Designing an antibody Fv against a DUF1462 family protein

The target is a DUF1462 family protein from Thermosulfuriphilus ammonigenes: MKVLVFDRPCLVSECTGEACMPGPAARCSLGKEVRDQFEILKEEVERRFGNQAEVIYIDVNRDERANRYEAAMAVLARMVEPPVVTVEGEVIGSGEIPVKKVIDYLQGFLARN

The starting Fv has this sequence: VH: EVQLQQSGAELVKPGASVKLSCTASGFTSGRVSMHWVKQRPEQGLEWIGRIDPYSGDTKYDPKFQGKATITADTSSNSAYLQLSSLTSEDTAVYYCSRSFLNLPIIYWGQGTLVTVSA VL: DIQMTQSPSSLSASLGGKVTITCKASQDISKKLAWYQHKPGKGPRLLIHYADQLFPGIPSRFSGSGSGRDYSFSISNLEPEDIATYYCLQYYSGYTFGGGTKLEIK

In silico complex, binder last:
């Protein structure tokens, strides 16, 4: 099972000051905040599912794989609020990493096969 | 490297039916909408409808209700457009396309020409 | 049903010039409007979404604006490759294309 986190960290040009304060239209993330949430998700998924699930972070500004995913292109194009979280292609959340919802979905997916 | 590959041109008679196909390759599995769009010669683009291949849910422009049927086959990454009771007004290029959910269409096939002639 | 009225239906302009195309929706579409370029033998190309957001990889000489029912699209510094037909698309409720604008460069 693959859990993908599509993130678009704010570009330097989208930040003001050292604290990075992007406008609402920028539709970018504070990258450290999303990375911290991602590490929590990754740890919980590894603890509960081991090798049965893989959690992958994709920075859509940098990762060549982005053009293979409609969700990644939507994030890159500022069509949706990052991060976007998918499990086996199904959208579980946007704008945040919903750890509990991801875990619940993974448990339901395993129960089906 | 991502592609939407459409079936070849069709020459068909009035009153017949035709089924066009569109196969996605190079995309990774994900939630999408597959659309069909009509372009008559010297005319603009017209949205026909879309299908969510996962749920099977469809939506059509009212103008195409009863004319067009959109289906999908997830095992082959394909979508289909069936056009019934063909007339000269159905002579057009038909595009398949993909979007993320209800967002703007990003990916387009090459188009399939359907010619309706006696 | 949302109707889109695009103007003009055709344009002729000089290289290096600027053109502006408009679309009017039959109701408020909350900036859920995209602009496409269409050349013969190819599928359309997404240029702008959400009225004024440039799609990745599209040159900044393409621009859009508008809100509510009234939207505009402009191309500055016209190049020969800009010869195409241009369409607006509303995606607020279902999908509706404007009638198109055929651009020629003299």
């Amino acid at each position: 099972m693959k859990v993908l986190v599509f993130d678009r960290p704010c570009l330097v040009s989208e930040c003001t000051g050292e604290a990075c304060m992007p406008g609402p239209a920028a539709r970018c993330s504070l990258g450290k905040e999303v990375r911290d949430q991602f590490e929590i998700l990754k740890e919980e998924v590894e603890r509960r599912f081991g090798n049965q699930a893989e959690v992958i972070y994709i920075d859509v500004n940098r990762d060549e794989r982005a053009n293979r995913y409609e969700a990644a292109m939507a994030v890159l194009a500022r069509m949706v609020e990052p991060p976007v979280v998918t499990v086996e292609g199904e959208v579980i959340g946007s704008g945040e990493i919903p750890v509990k919802k991801v875990i619940d979905y993974l448990q339901g997916f395993l129960a089906r096969n | 490297e991502v592609q939407l590959q459409q079936s070849g041109a069709e020459l068909v008679k009035p009153g017949a039916s035709v089924k066009l196909s569109c196969t996605a390759s190079g995309f990774t599995s994900g939630r999408v909408s597959m659309h069909w769009v009509k372009q008559r010669p010297e005319q603009g683009l017209e949205w026909i409808g879309r299908i969510d291949p996962y749920s099977g849910d469809t939506k059509y422009d009212p103008k195409f209700q009863g004319k067009a049927t959109i289906t999908a086959d997830t095992s082959s990454n394909s979508a289909y457009l069936q056009l019934s009771s063909l007339t000269s007004e159905d002579t057009a290029v038909y595009y398949c396309s993909r979007s993320f959910l209800n967002l703007p269409i990003i990916y387009w096939g090459q188009g399939t020409l359907v010619t309706v002639s006696a | 049903d949302i109707q889109m009225t695009q103007s003009p239906s055709s344009l002729s302009a000089s290289l290096g010039g600027k053109v502006t195309i408009t679309c009017k929706a039959s109701q408020d579409i909350s900036k859920k409007l995209a602009w496409y370029q269409h050349k013969p033998g190819k599928g359309p190309r997404l240029l702008i979404h959400y009225a004024d957001q440039l799609f990745p990889g599209i040159p900044s000489r393409f621009s859009g604006s508008g809100s509510g029912r009234d939207y505009s699209f402009s191309i500055s510094n016209l190049e020969p490759e800009d010869i195409a037909t241009y369409y607006c698309l509303q995606y607020y409720s279902g999908y509706t294309f404007g009638g198109g604008t055929k651009l020629e460069i003299k």

All structures and binding changes here are computational predictions, unconfirmed by measurement. Numbering is sequential along each chain; HC and LC mark the antibody's heavy and light chains, and unmarked residues are the target's.

Problem: LC Gln53, in CDR-L2, only grazes Ala25 and Arg78. What does isoleucine do in its place?

Solution: It is predicted to boost binding and is kept. Isoleucine rests against Arg78, probably because a nonpolar side chain suits arginine's hydrocarbon stem.

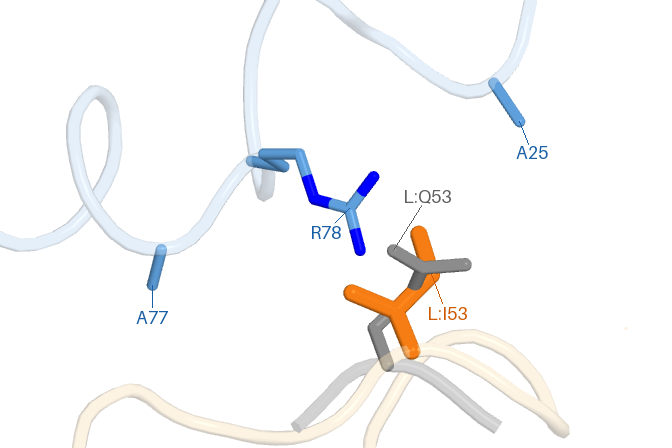
Isoleucine (orange) replaces LC Gln53 (gray) near the target's Ala25, Ala77 and Arg78 (blue). Each close-up shows one of several predicted models, with close polar atoms joined by dashes; the text goes by what most predictions agree on, which may be fewer bonds.

Problem: HC Phe27 in CDR-H1 contacts Glu70, and HC Ile106 in CDR-H3 contacts Met79. What about aspartate and leucine, respectively?

Solution: The variant scores below the best design so far. Aspartate forms a salt bridge with Arg68 and leucine adds Met73, but HC Thr28 loses its backbone hydrogen bond to Arg68. The new charge pair may not repay the lost ring and loop rearrangement.

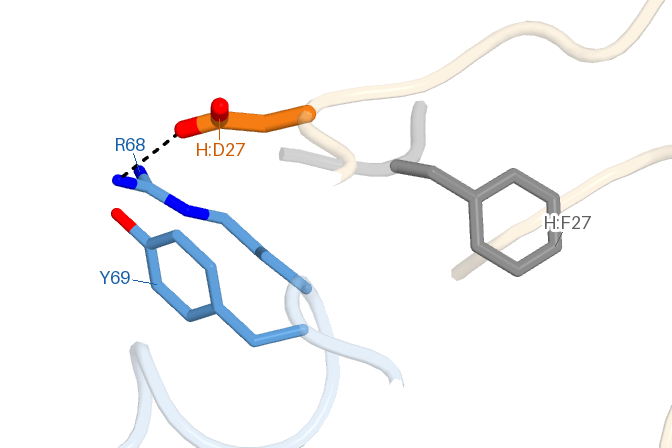
Aspartate replaces HC Phe27 near Arg68 and Tyr69, with the old binder overlaid on the new pose.

Problem: LC His49, in the framework, hydrogen-bonds to the Ala77 backbone and touches Met79. How does tyrosine fare here?

Solution: It is computed to be strongly unfavorable. Tyrosine adds a bond to the Arg78 backbone, but LC Ile53 loses Arg78 and HC Arg31 loses its backbone bond to Gly89. The larger ring may push its neighbors out of position.

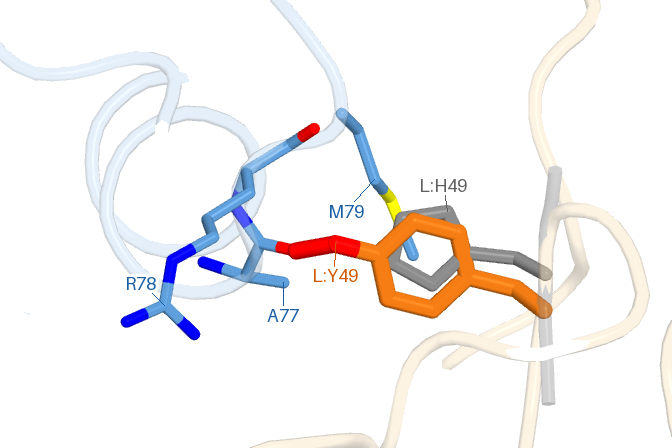
Tyrosine replaces LC His49 near Ala77, Arg78 and Met79.

Problem: HC Pro104 in CDR-H3 touches Met79, while LC Pro56 in CDR-L2 touches Leu76 and Ala77. What follows from phenylalanine and valine, respectively?

Solution: The pair is predicted to diminish binding sharply, and no reliable pose emerges. Proline restricts the backbone, so either replacement might disturb a loop's shape.

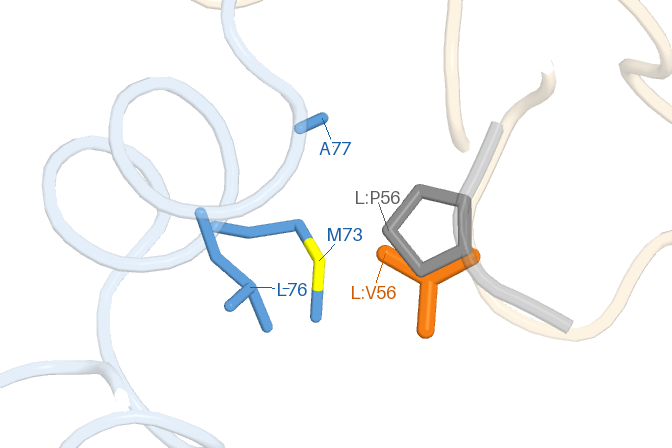
Valine replaces LC Pro56 near Met73, Leu76 and Ala77, overlaid on the earlier pose.

Problem: HC Leu103 in CDR-H3 contacts Met79, and LC Phe55 in CDR-L2 contacts Met73, Ala77 and Met79. What about asparagine for the leucine and tyrosine for the phenylalanine?

Solution: This variant scores above the best design so far, and both replacements carry forward. Asparagine adds a hydrogen bond to the Met79 backbone, while tyrosine retains Ala77 and Met79. HC Phe27 shifts onto Arg68 and Tyr69. The new bond may help, though neither replacement is tested alone.

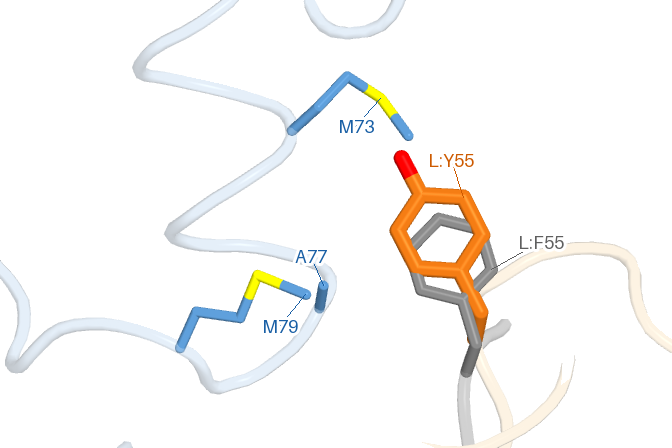
Tyrosine replaces LC Phe55 near Met73, Ala77 and Met79.

Problem: HC Phe27 now lies against Arg68 and Tyr69, and LC Pro56 against Met73, Leu76 and Ala77. What happens with valine and glutamate, respectively?

Solution: The variant scores far lower and yields no trustworthy pose. Valine offers less surface, and glutamate would bring charge to a nonpolar patch; either could be responsible.

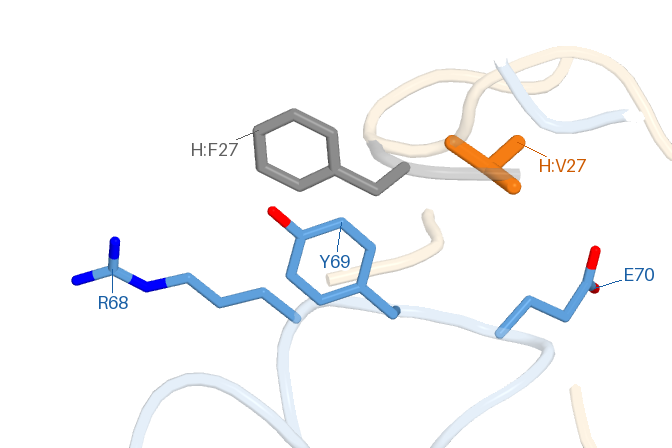
Valine replaces HC Phe27 near Arg68, Tyr69 and Glu70, overlaid on the earlier pose.

Problem: HC Phe27 also has a backbone bond to Glu70, while HC Thr28 only brushes Glu70 and Gly89. What about aspartate and glutamine, respectively?

Solution: Together they are computed to be unfavorable. Aspartate touches Tyr69 and bonds to Arg68 through its backbone, without a salt bridge, and glutamine remains peripheral. Losing the ring's packing is a plausible cost.

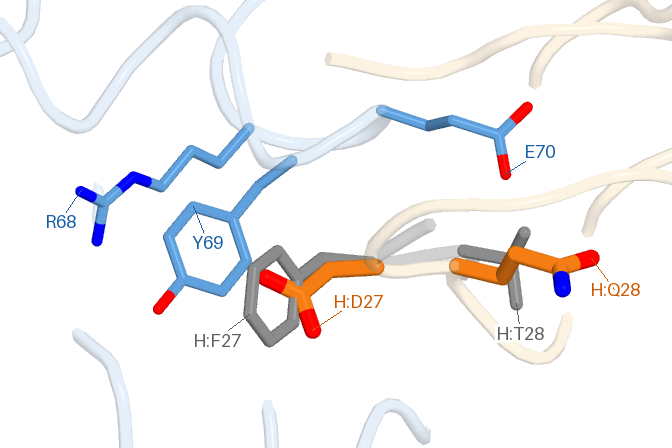
Aspartate and glutamine replace HC Phe27 and HC Thr28 near Arg68, Tyr69 and Glu70.

Problem: In CDR-H1, HC Gly30 has a backbone bond to Gly89, while HC Arg31 forms a salt bridge with Glu90 and bonds to the Val91 backbone. What do threonine and glutamine do in their respective places?

Solution: They are predicted to boost binding, and both are kept. The Gly89 and Val91 bonds survive, the salt bridge goes, and HC Phe27 gains a backbone bond to Arg68. Threonine, less flexible than glycine, may steady the loop.

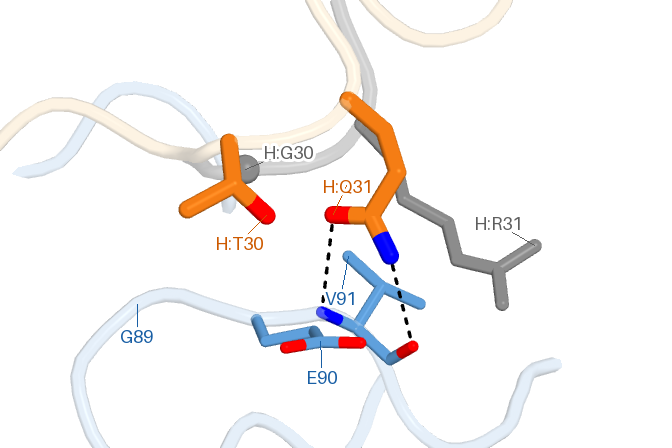
Threonine and glutamine replace HC Gly30 and HC Arg31 near Gly89, Glu90 and Val91.

Problem: HC Tyr107 in CDR-H3 leans on Glu70, and LC Pro56 covers Met73, Leu76 and Ala77. How do arginine and glycine, respectively, compare?

Solution: The variant scores far below the best design so far. Arginine finds no stable partner despite Glu70's opposite charge. Glycine makes a backbone bond to Ala77, which apparently cannot offset the packing lost at both positions.

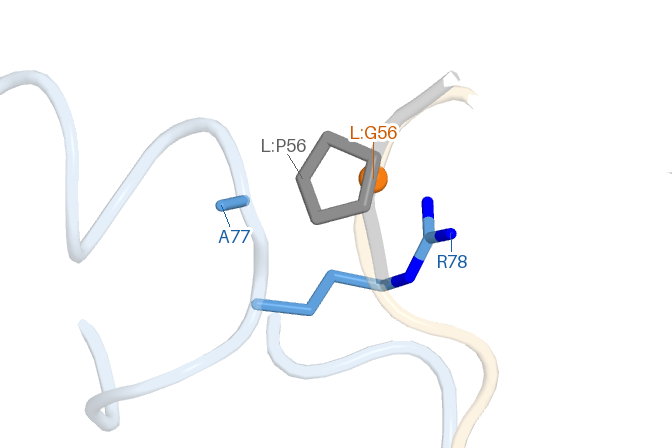
Glycine replaces LC Pro56 near Ala77 and Arg78, with the old binder overlaid on the new pose.

Problem: HC Phe27 contacts Arg68 and Tyr69, and HC Pro104 contacts Met79. What about tyrosine and valine, respectively?

Solution: The combination is predicted to diminish binding. Both retain their partners, though HC Asn103 slips off Met79. The contacts explain little more.

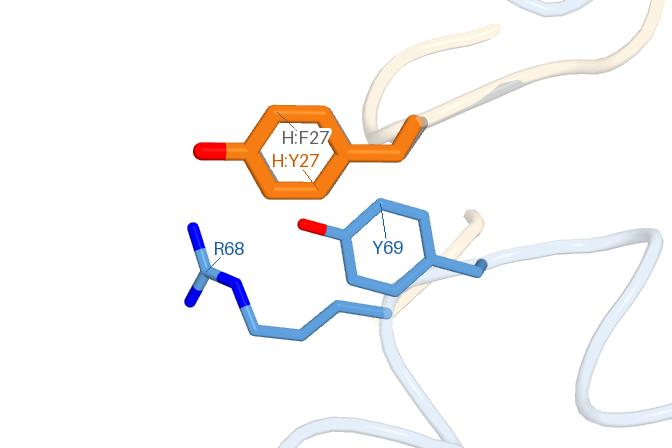
Tyrosine replaces HC Phe27 near Arg68 and Tyr69.

Problem: HC Ser29 in CDR-H1 bonds through its backbone to Glu70, and LC Pro56 sits on Met73, Leu76 and Ala77. What comes of isoleucine and serine, respectively?

Solution: The result is computed to be very unfavorable, and the Fv docks differently. Isoleucine has no lasting contact, and the new serine lands on Asn67. Either replacement may have dislodged an anchor.

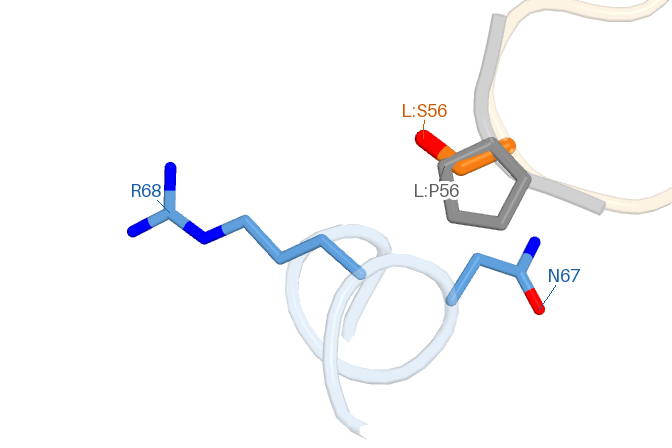
Serine replaces LC Pro56 near Asn67 and Arg68, with the old binder overlaid on the new pose.

Problem: HC Tyr107 rests on Glu70. What does valine alone do in its place?

Solution: It is predicted to diminish binding greatly. Valine merely skims Met73, which LC Pro56 no longer contacts. This isolated replacement suggests that the broad ring matters beside Glu70.

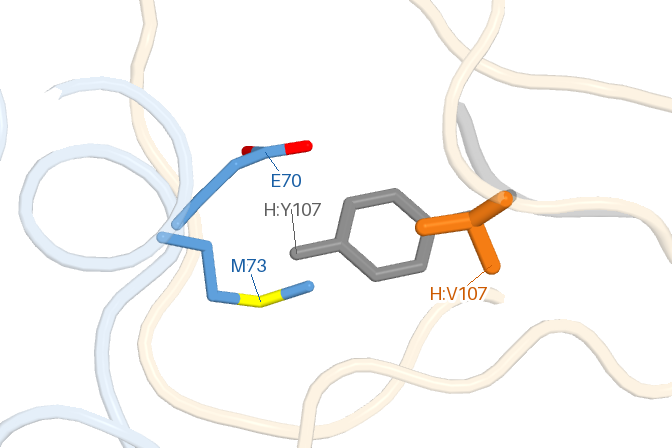
Valine replaces HC Tyr107 near Glu70 and Met73.

Problem: HC Phe27 has backbone bonds to Arg68 and Glu70, and HC Ile106 touches Met79. What about tryptophan and glutamine, respectively?

Solution: The variant scores lower. Tryptophan keeps Arg68 and Tyr69 but loses the Glu70 bond, while glutamine still meets Met79. The bigger ring may shift the loop, or the polar amide may suit methionine poorly.

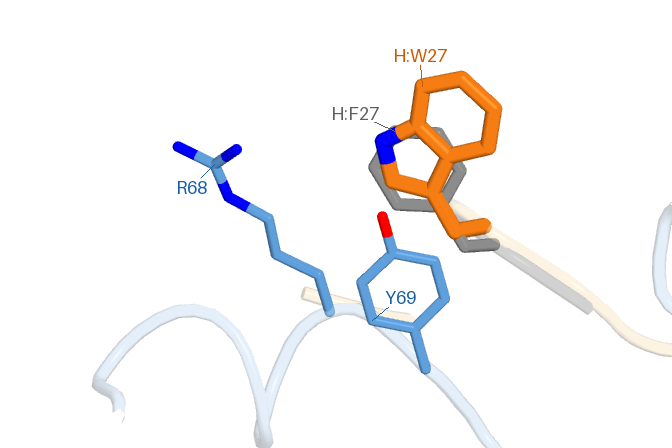
Tryptophan replaces HC Phe27 near Arg68 and Tyr69.

Problem: HC Phe100 in CDR-H3 nestles among Glu70, Ala71, Ala74 and Val91, and HC Tyr107 touches Glu70. What happens with tyrosine and lysine, respectively?

Solution: The pair is computed to be strongly unfavorable. The new tyrosine loses Val91, and lysine holds no steady contact. Removing the HC Tyr107 ring could suffice, so the added hydroxyl's effect is uncertain.

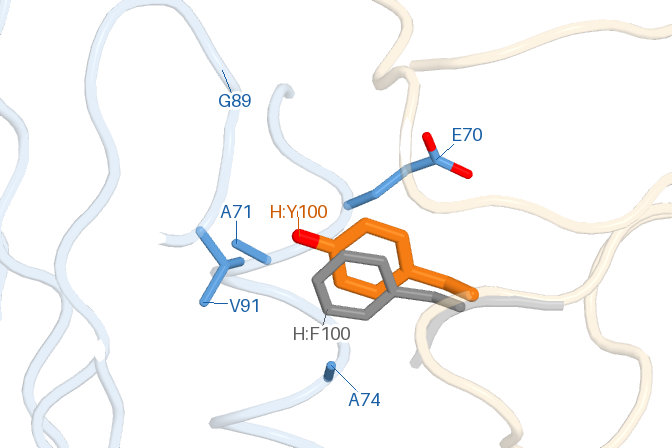
Tyrosine replaces HC Phe100 near Glu70, Ala71, Ala74, Gly89 and Val91.

Problem: HC Gln31 touches Val91 and bonds to its backbone. What if arginine returns?

Solution: The variant scores about the same, so glutamine stays. Arginine touches Val91 without that bond or a salt bridge, and HC Thr30 bonds to Glu90. This suggests that threonine supplied most of the earlier paired gain.

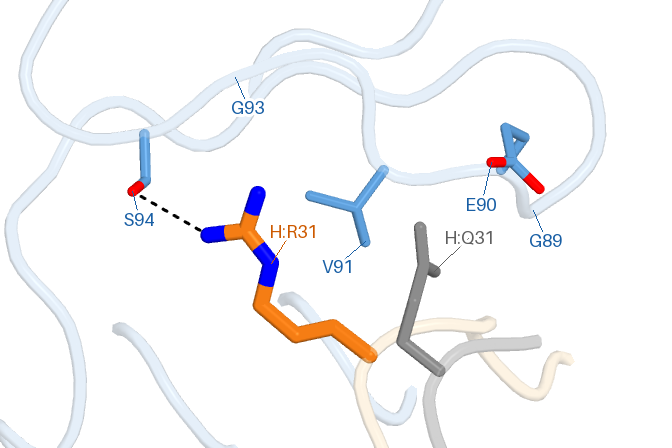
Arginine replaces HC Gln31 near Gly89, Glu90, Val91, Gly93 and Ser94.

Problem: HC Phe100 spans Glu70, Ala71, Ala74 and Val91, and LC Ile53 touches Arg78. How do glutamine and leucine, respectively, fare?

Solution: They are predicted to diminish binding. Leucine keeps Arg78, but glutamine retains only Ala74, and HC Gln31 loses its Val91 bond. Underfilling this largely nonpolar site is the likelier cause.

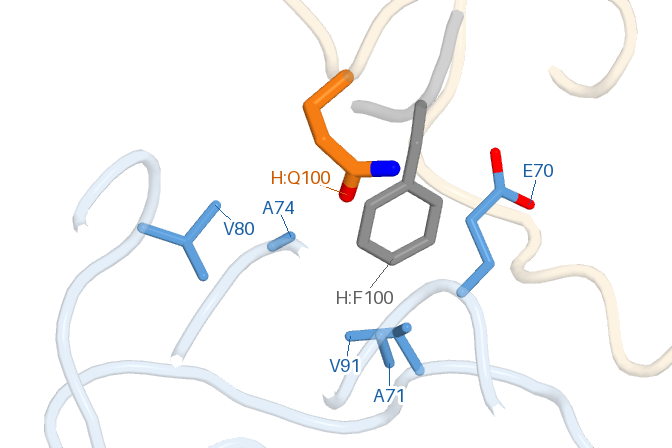
Glutamine replaces HC Phe100 near Glu70, Ala71, Ala74, Val80 and Val91.

Problem: HC Leu101 in CDR-H3 contacts Val80, and HC Tyr107 contacts Glu70. What about proline and glutamate, respectively?

Solution: The variant scores far lower, with no dependable pose. Proline may distort the loop, while glutamate removes the ring and could repel Glu70.

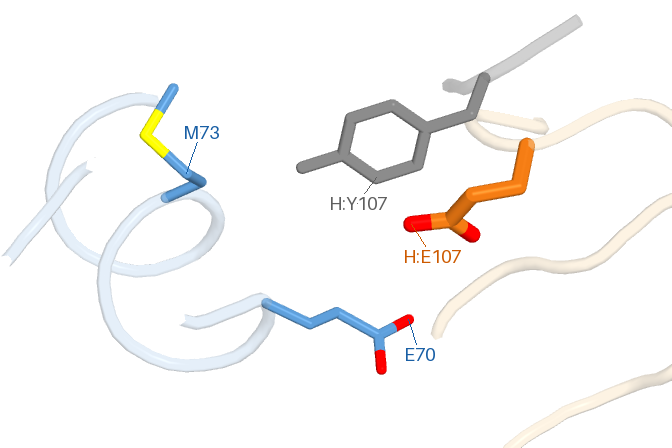
Glutamate replaces HC Tyr107 near Glu70 and Met73.

The best design overall carries HC Thr30, HC Gln31, HC Asn103, LC Ile53 and LC Tyr55. It scores far above the start, with a confidently predicted interface: VH: EVQLQQSGAELVKPGASVKLSCTASGFTSTQVSMHWVKQRPEQGLEWIGRIDPYSGDTKYDPKFQGKATITADTSSNSAYLQLSSLTSEDTAVYYCSRSFLNNPIIYWGQGTLVTVSA VL: DIQMTQSPSSLSASLGGKVTITCKASQDISKKLAWYQHKPGKGPRLLIHYADILYPGIPSRFSGSGSGRDYSFSISNLEPEDIATYYCLQYYSGYTFGGGTKLEIK

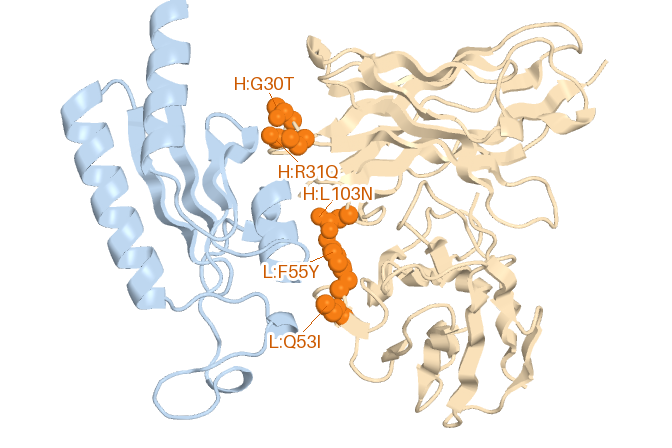
The final complex shows the target in pale blue, the binder in pale orange and the changed side chains as orange spheres.

The predictions favor phenylalanine at HC 100 against Ala71, Ala74 and Val91, and tyrosine at HC 107 beside Glu70, whose salt bridge comes from HC Arg98. CDR-H1 does best with HC Phe27 against Arg68 and Tyr69 and HC Thr30 at Gly89, while HC 31 accepts glutamine or arginine.

Around Met73 to Met79, they favor compact, mostly nonpolar packing from LC Ile53, LC Pro56, HC Pro104 and HC Ile106, together with the HC Asn103 and LC Tyr55 pair and histidine at LC 49. Many of these preferences rest on paired replacements, so individual contributions remain uncertain.

The predictions argue against tyrosine at LC 49, losing either proline, and trading interface rings for smaller or charged side chains, even when an opposite charge lies nearby.